# An antibody against sirohydrochlorin cobaltochelatase

An asparagine sits in a short loop between a helix and a strand of sirohydrochlorin cobaltochelatase from Saccharolobus islandicus. The surface around it is the target of a designed antibody Fv. All structures and binding outcomes here are computed, not measured.

Target sequence: MLGVLLVLHGSKIPEWKDVGIKYAEYLSRYFNLVEFGFLEFNKPTLSEALSNLLAKGANKIVVVPLLFATGTHFKRDIPRLLGIDGDEKKIQYMGKEIEIIIADPLGFDEKIGEVLVKRVNETYNKNY

Starting antibody: VH: EVTLKESGPALVKPTQTLTLTCTFSGFSLATQVLKVGWIRQPPGKALEWLANIYSDDLKYYNPSLKNRLTISKDTSKNQVVLTMTNMDPVDTATYYCAYKGIGSFLVWGQGTMVTVSS VL: DIQMTQSPSSLSASVGDRVTITCLASEDVGSYLAWYQQKPGKAPKLLIYAADTLQSGVPSRFSGSGSGTDYTLTISSLQPEDFATYYCQQLYNLPYTFGGGTKVEIK

Numbering is sequential along each chain. Antibody residues are marked heavy or light, while unmarked ones, such as that asparagine, N32, belong to the target. Each mutant is made from and compared with the current lead, initially the starting antibody.

## The heavy-chain loops and CDR-L3

Q: Heavy D56, in CDR-H2, only grazes N32. Does heavy D56N weaken the interaction?

A: Probably, by the prediction, so it is set aside. The neutral amide rests against N32, but light Y32 and light Y92 lose contacts with N52, which may outweigh that gain.

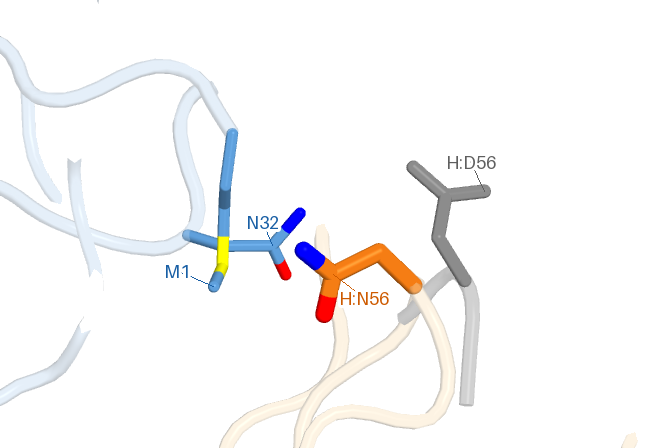
Heavy D56N, with the old side chain gray, the new one orange, and target M1 and N32 blue. Only one of the repeated predictions is pictured each time, with dashes for its possible hydrogen bonds; the text follows the consensus of the predictions, so the two can differ.

Q: Heavy G101, in CDR-H3, has no lasting target contact. Gain, loss or no change from heavy G101L?

A: A large predicted loss, and glycine stays. The mutant cannot be placed reliably on the target. Perhaps the loop, with its present neighbours, cannot accommodate leucine.

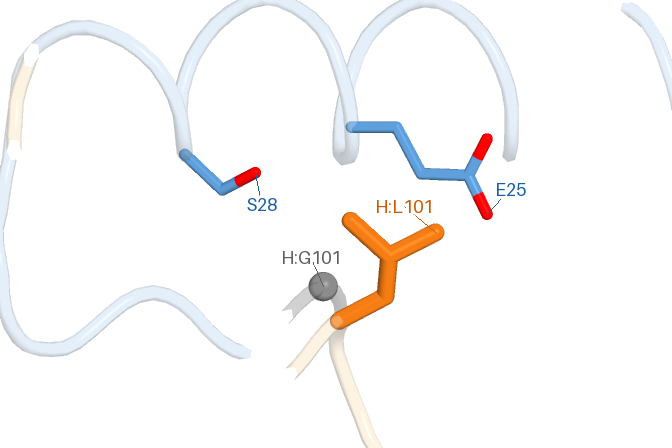
Heavy G101L with target E25 and S28.

Q: Heavy Y60, in CDR-H2, lies against K56 and hydrogen-bonds to its backbone. Could you tell me whether heavy Y60E binds more tightly or more loosely?

A: Far more loosely in the prediction, so it is dropped. No trustworthy pose emerges to explain why. Glutamate might seem a natural partner for lysine, but opposite charge appears to be no substitute for the ring here.

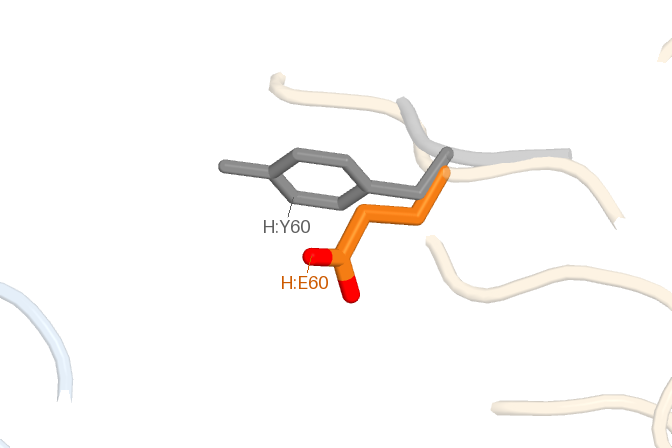
Heavy Y60E, with the old binder overlaid on the new pose.

Q: Light L91, in CDR-L3, brushes N52. Would light L91K bind less well than the current lead?

A: Yes, it is predicted to bind less well, and leucine stays. Lysine forms a salt bridge with E35 and a backbone hydrogen bond to N52, but it also approaches K56. Repulsion there, and lost packing by heavy Y60 and heavy I102, may cancel the benefit.

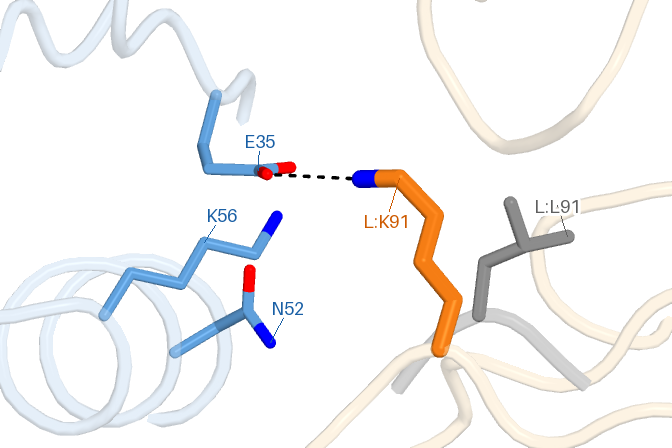
Light L91K with target E35, N52 and K56.

Q: Heavy S55, in CDR-H2, makes a backbone hydrogen bond with N32. Which bin takes heavy S55Q: stronger binder, weaker binder or no change?

A: Probably a weaker binder, as modelled, so it is not kept. The bond survives, and contacts elsewhere are both gained and lost, leaving no clear cause.

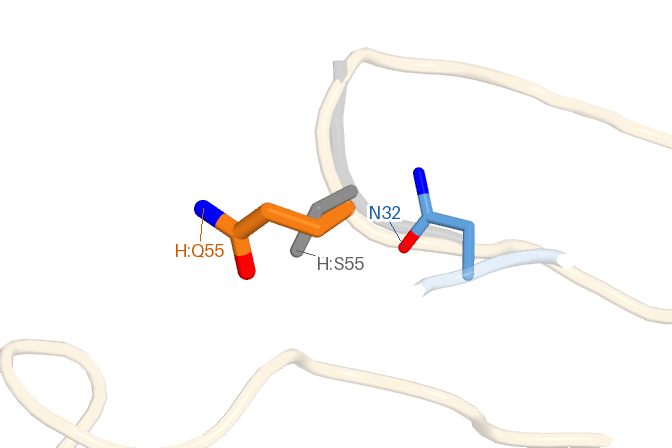
Heavy S55Q with target N32.

Q: Heavy V33, in CDR-H1, bonds backbone to backbone with R29 and nestles against Y30 and F31. Does heavy V33P weaken the interaction?

A: Yes, predicted binding falls sharply, and valine stays. No reliable pose is found. Proline lacks an amide hydrogen and restricts the backbone, either of which could disrupt the pairing with R29.

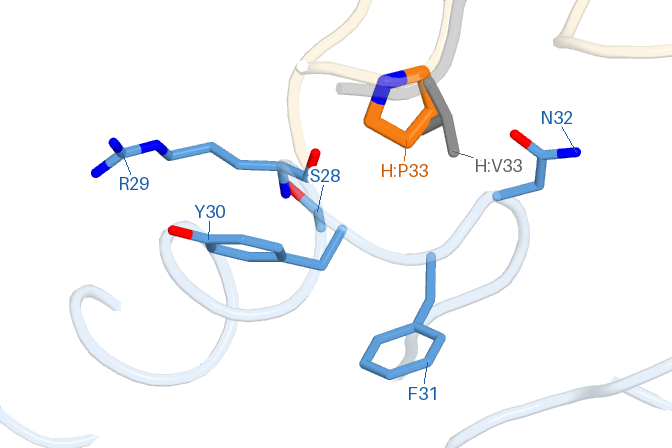
Heavy V33P with target S28 through N32.

## The helix from K17 to R29 and its surroundings

Q: Light T53, in CDR-L2, touches I21. Gain, loss or no change from light T53I?

A: A predicted gain, and this becomes the current lead. Isoleucine covers both D18 and I21, and light A50 also meets I21. A larger nonpolar side chain probably suits this hydrophobic spot on the helix.

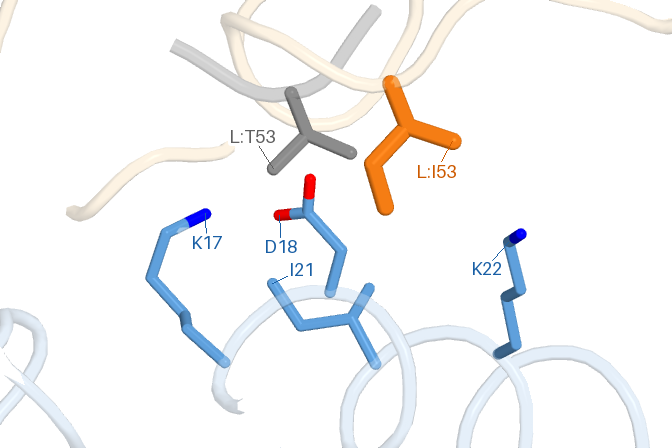
Light T53I with target K17, D18, I21 and K22.

Q: Heavy D56 grazes N32, light G30 in CDR-L1 skims K43 and P44, and heavy G103 and heavy L106 in CDR-H3 make no steady contact. Would you tell me whether combining heavy D56N, heavy G103T, heavy L106D and light G30S makes binding tighter or looser?

A: Tighter, by the prediction, and all four enter the current lead. Heavy N56 lies against N32 and makes a backbone hydrogen bond with it. Heavy T103 hydrogen-bonds twice to E25 and touches F36, light S30 settles on K43 and P44, and heavy D106 has no stable partner. The added bonds plausibly help, but no single mutation can take the credit.

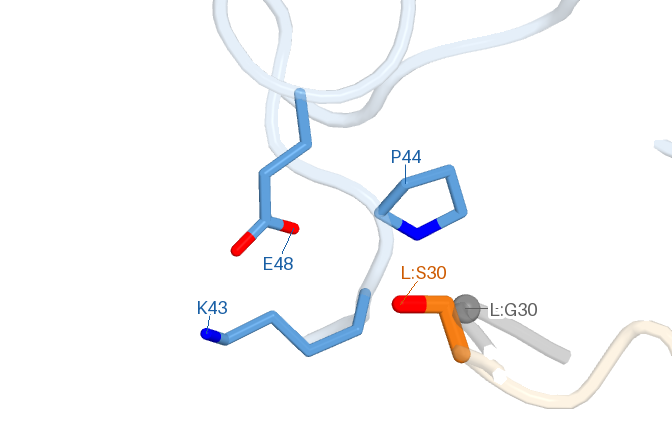
Light G30S with target K43, P44 and E48.

Q: Heavy G101 now brushes E25. Would heavy G101L bind less well in this background?

A: No, it is predicted to bind better and becomes the current lead. Leucine rests on R29, heavy D106 forms a salt bridge with that arginine, and heavy K35 gains a hydrogen bond to S28. The same mutation fares badly in the starting antibody, so the intervening changes, perhaps those in CDR-H3, seem to let it fit.

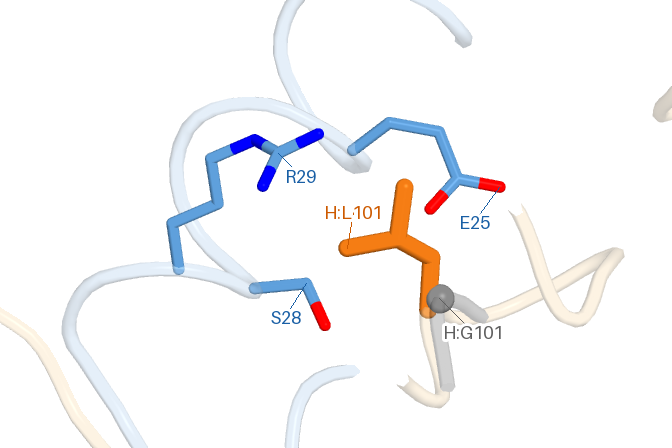
Heavy G101L with target E25, S28 and R29.

## The N32 loop and the light-chain flank

Q: Heavy N56 sits against N32. Is heavy N56S a stronger binder, a weaker binder or no change?

A: A much weaker binder in the model, so asparagine stays. Serine hydrogen-bonds to N32 but gives up the packing, and CDR-H1 loses contacts with Y30 and F31. The longer amide may help seat both heavy-chain loops.

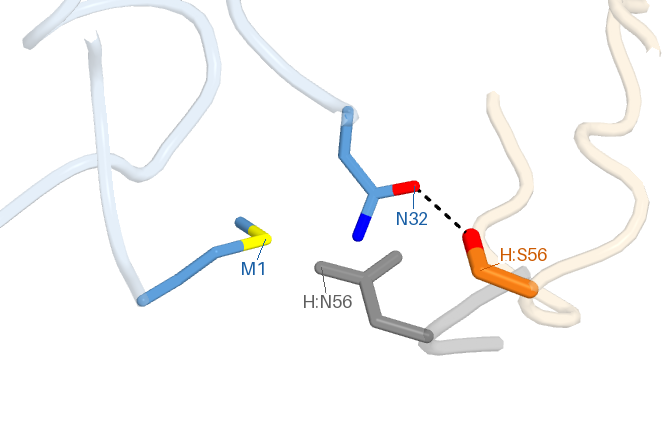
Heavy N56S with target M1 and N32.

Q: Light Y92, in CDR-L3, leans on N52. Does light Y92R weaken the interaction?

A: No, predicted binding is essentially unaffected, and the current lead stands. Arginine replaces packing against N52 with a hydrogen bond, apparently an even trade.

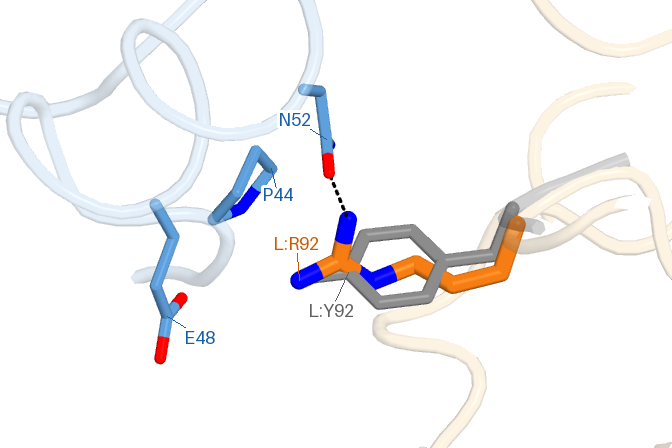
Light Y92R with target P44, E48 and N52.

Q: Light Y32, in CDR-L1, hydrogen-bonds to E35 and lies against F36 and P44. Gain, loss or no change from light Y32D?

A: A large computed loss, so tyrosine stays. Aspartate holds none of these contacts. It is probably too short to fill the space, and E35 may repel it.

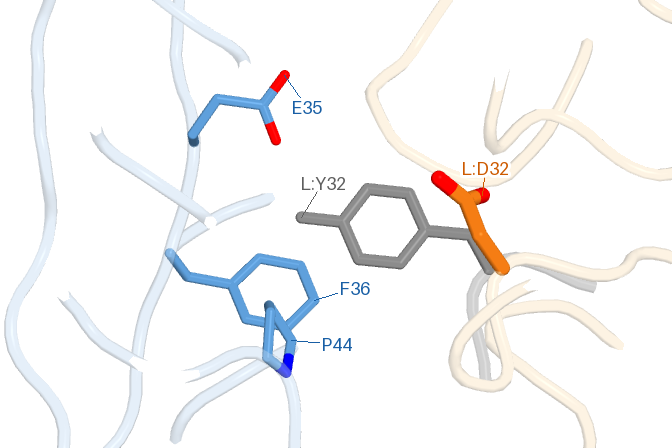
Light Y32D with target E35, F36 and P44.

## The heavy chain around R29, N32 and K56

Q: Heavy Y99, in CDR-H3, just reaches R29. Could you say whether heavy Y99W binds more tightly or more loosely?

A: More loosely, as modelled, and it is dropped. Tryptophan finds no steady contact, while heavy Q32, heavy V33 and heavy K35 each lose one. The bulkier ring may disturb CDR-H1.

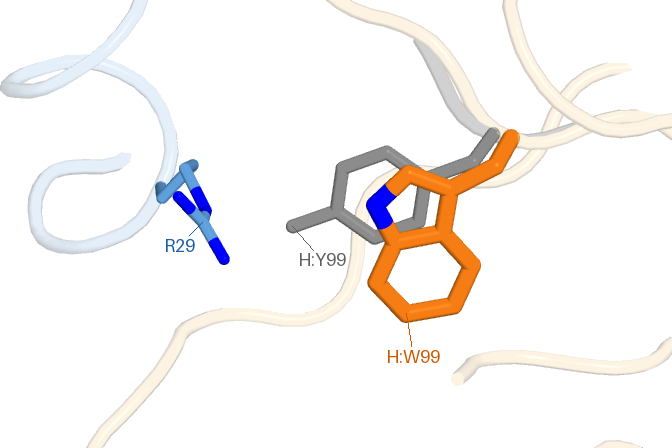
Heavy Y99W with target R29.

Q: Heavy Y60 still rests on K56 and bonds to its backbone. Would heavy Y60F bind less well?

A: No, it is predicted to bind slightly better and becomes the current lead. Phenylalanine keeps the packing without the hydrogen bond. That bond may not have repaid the cost of stripping water from the hydroxyl.

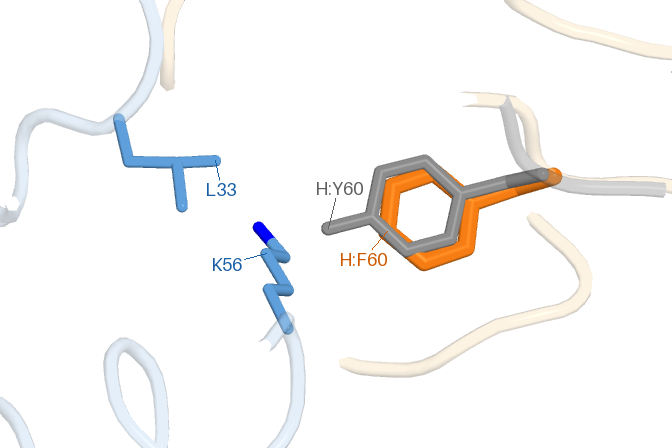
Heavy Y60F with target L33 and K56.

Q: Heavy Y54, in CDR-H2, presses against N32. Where does heavy Y54T belong: stronger binder, weaker binder or no change?

A: A slightly weaker binder by prediction, so tyrosine stays. Threonine still touches N32, though it probably covers less surface.

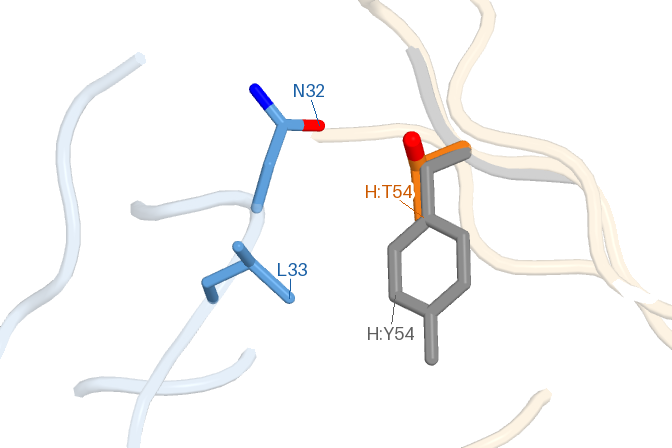
Heavy Y54T with target N32 and L33.

Q: Heavy K35, in CDR-H1, hydrogen-bonds to the backbones of S28, F31 and N32, makes another bond to S28 and lies against N32. Does heavy K35L weaken the interaction?

A: Yes, the modelled interaction is far weaker, and lysine stays. Leucine keeps no steady contact. Lysine's ammonium group probably caps the carbonyls at the end of the helix, which a hydrocarbon cannot do.

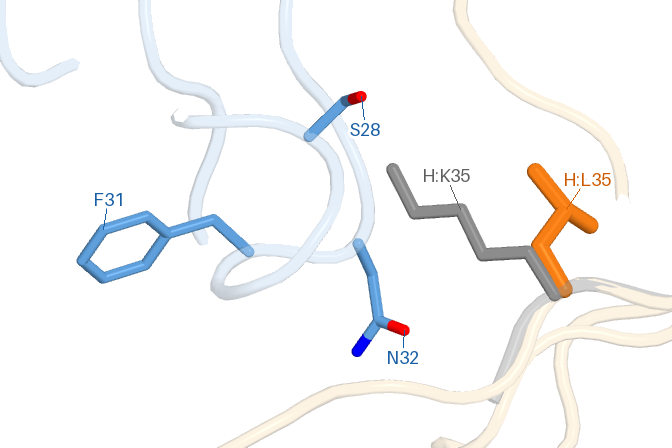
Heavy K35L with target S28, F31 and N32.

Q: Heavy Y99 has only its glancing contact with R29. Gain, loss or no change from heavy Y99L?

A: No real change is predicted, and the current lead stands. Leucine makes no lasting contact, and heavy V33 and heavy L101 lose their packing on R29. The contacts do not explain why this costs so little.

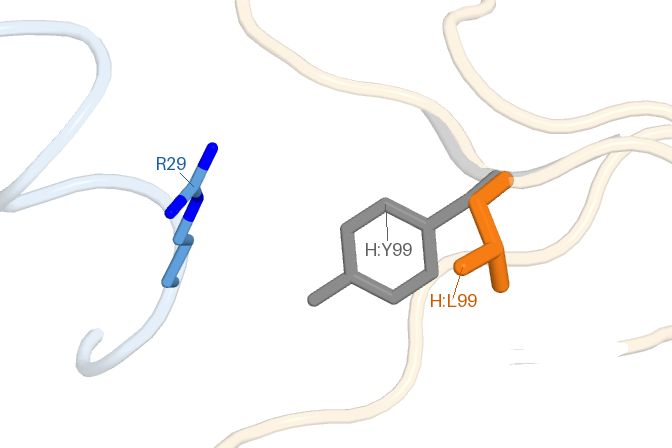
Heavy Y99L with target R29.

Q: Heavy F60 lies against K56. Would you kindly say whether heavy F60Q binds more tightly or more loosely?

A: Slightly more loosely, in the prediction, so phenylalanine stays. Glutamine only grazes K56, suggesting that the ring's packing gives a modest benefit.

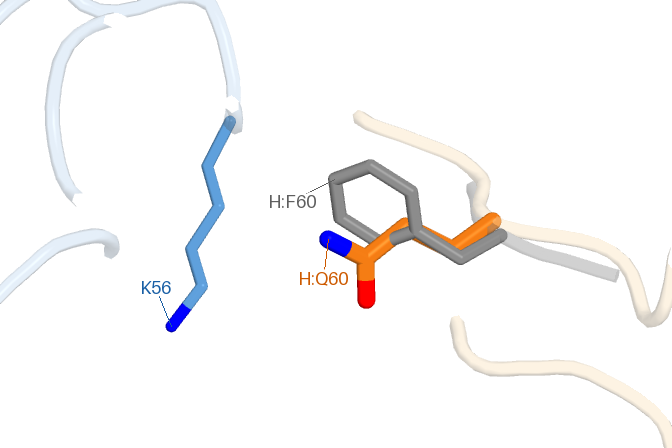
Heavy F60Q with target K56.

Q: Heavy N56 engages N32, and heavy L101 touches R29. Heavy I102 spans A24, E25, S28, V34 and F36, while heavy T103 bonds to E25 and meets F36. Would a mutant combining heavy N56D, heavy L101G, heavy I102V and heavy T103I bind less well?

A: Yes, far less well by prediction, and none is kept. Heavy D56 and heavy G101 merely brush the target. Heavy V102 retains only E25 and F36, heavy I103 keeps F36 without the bonds to E25, and heavy D106 loses its salt bridge. These losses probably add up, but their shares cannot be separated.

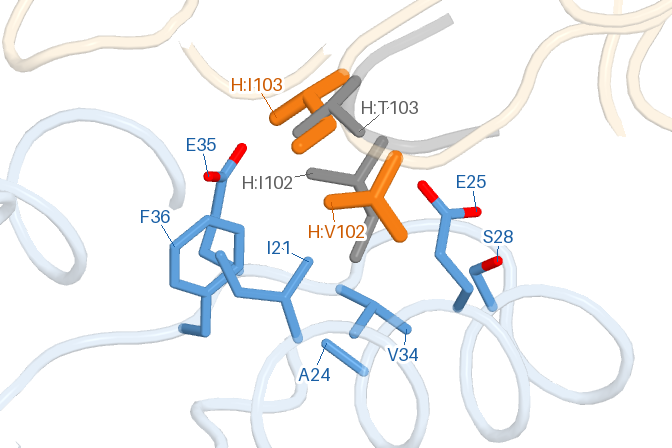
Heavy I102V and heavy T103I with target I21, A24, E25, S28, V34, E35 and F36.

## The whole interface

The best design carries heavy D56N, heavy Y60F, heavy G101L, heavy G103T, heavy L106D, light G30S and light T53I. Its interface is modelled with confidence, and it is predicted to bind far better than the starting antibody.

Final antibody: VH: EVTLKESGPALVKPTQTLTLTCTFSGFSLATQVLKVGWIRQPPGKALEWLANIYSNDLKFYNPSLKNRLTISKDTSKNQVVLTMTNMDPVDTATYYCAYKLITSFDVWGQGTMVTVSS VL: DIQMTQSPSSLSASVGDRVTITCLASEDVSSYLAWYQQKPGKAPKLLIYAADILQSGVPSRFSGSGSGTDYTLTISSLQPEDFATYYCQQLYNLPYTFGGGTKVEIK

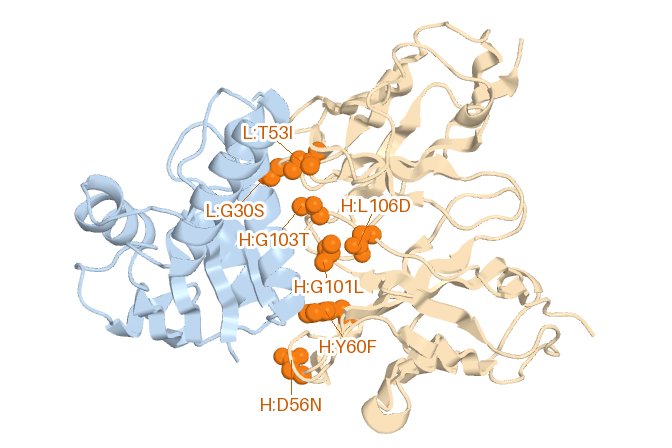
The final complex, with the target pale blue, the antibody pale orange and side chains that differ from the start as orange spheres.

Around S28 to N32, the predictions favor hydrogen bonds to the target's backbone, supplied by the side chain of heavy K35 and the backbone of heavy V33. In the later leads they also favor asparagine at heavy 56, against N32.

Along the helix, they favor nonpolar side chains at light 53, against I21, and at heavy 101, against R29, though the latter depends on its surroundings. Heavy I102, heavy T103 and heavy D106 supply broad packing, hydrogen bonds to E25 and a countercharge for R29, but their separate contributions are untested. On the flanks, the predictions prefer aromatic rings: tyrosine at light 32 and, more mildly, phenylalanine at heavy 60 and tyrosine at heavy 54. Light 92 tolerates arginine, and heavy 99 tolerates leucine.

The predictions argue against acidic residues at light 32 or heavy 60, lysine at light 91 beside K56, tryptophan at heavy 99, serine at heavy 56, proline at heavy 33, and a nonpolar replacement for heavy K35.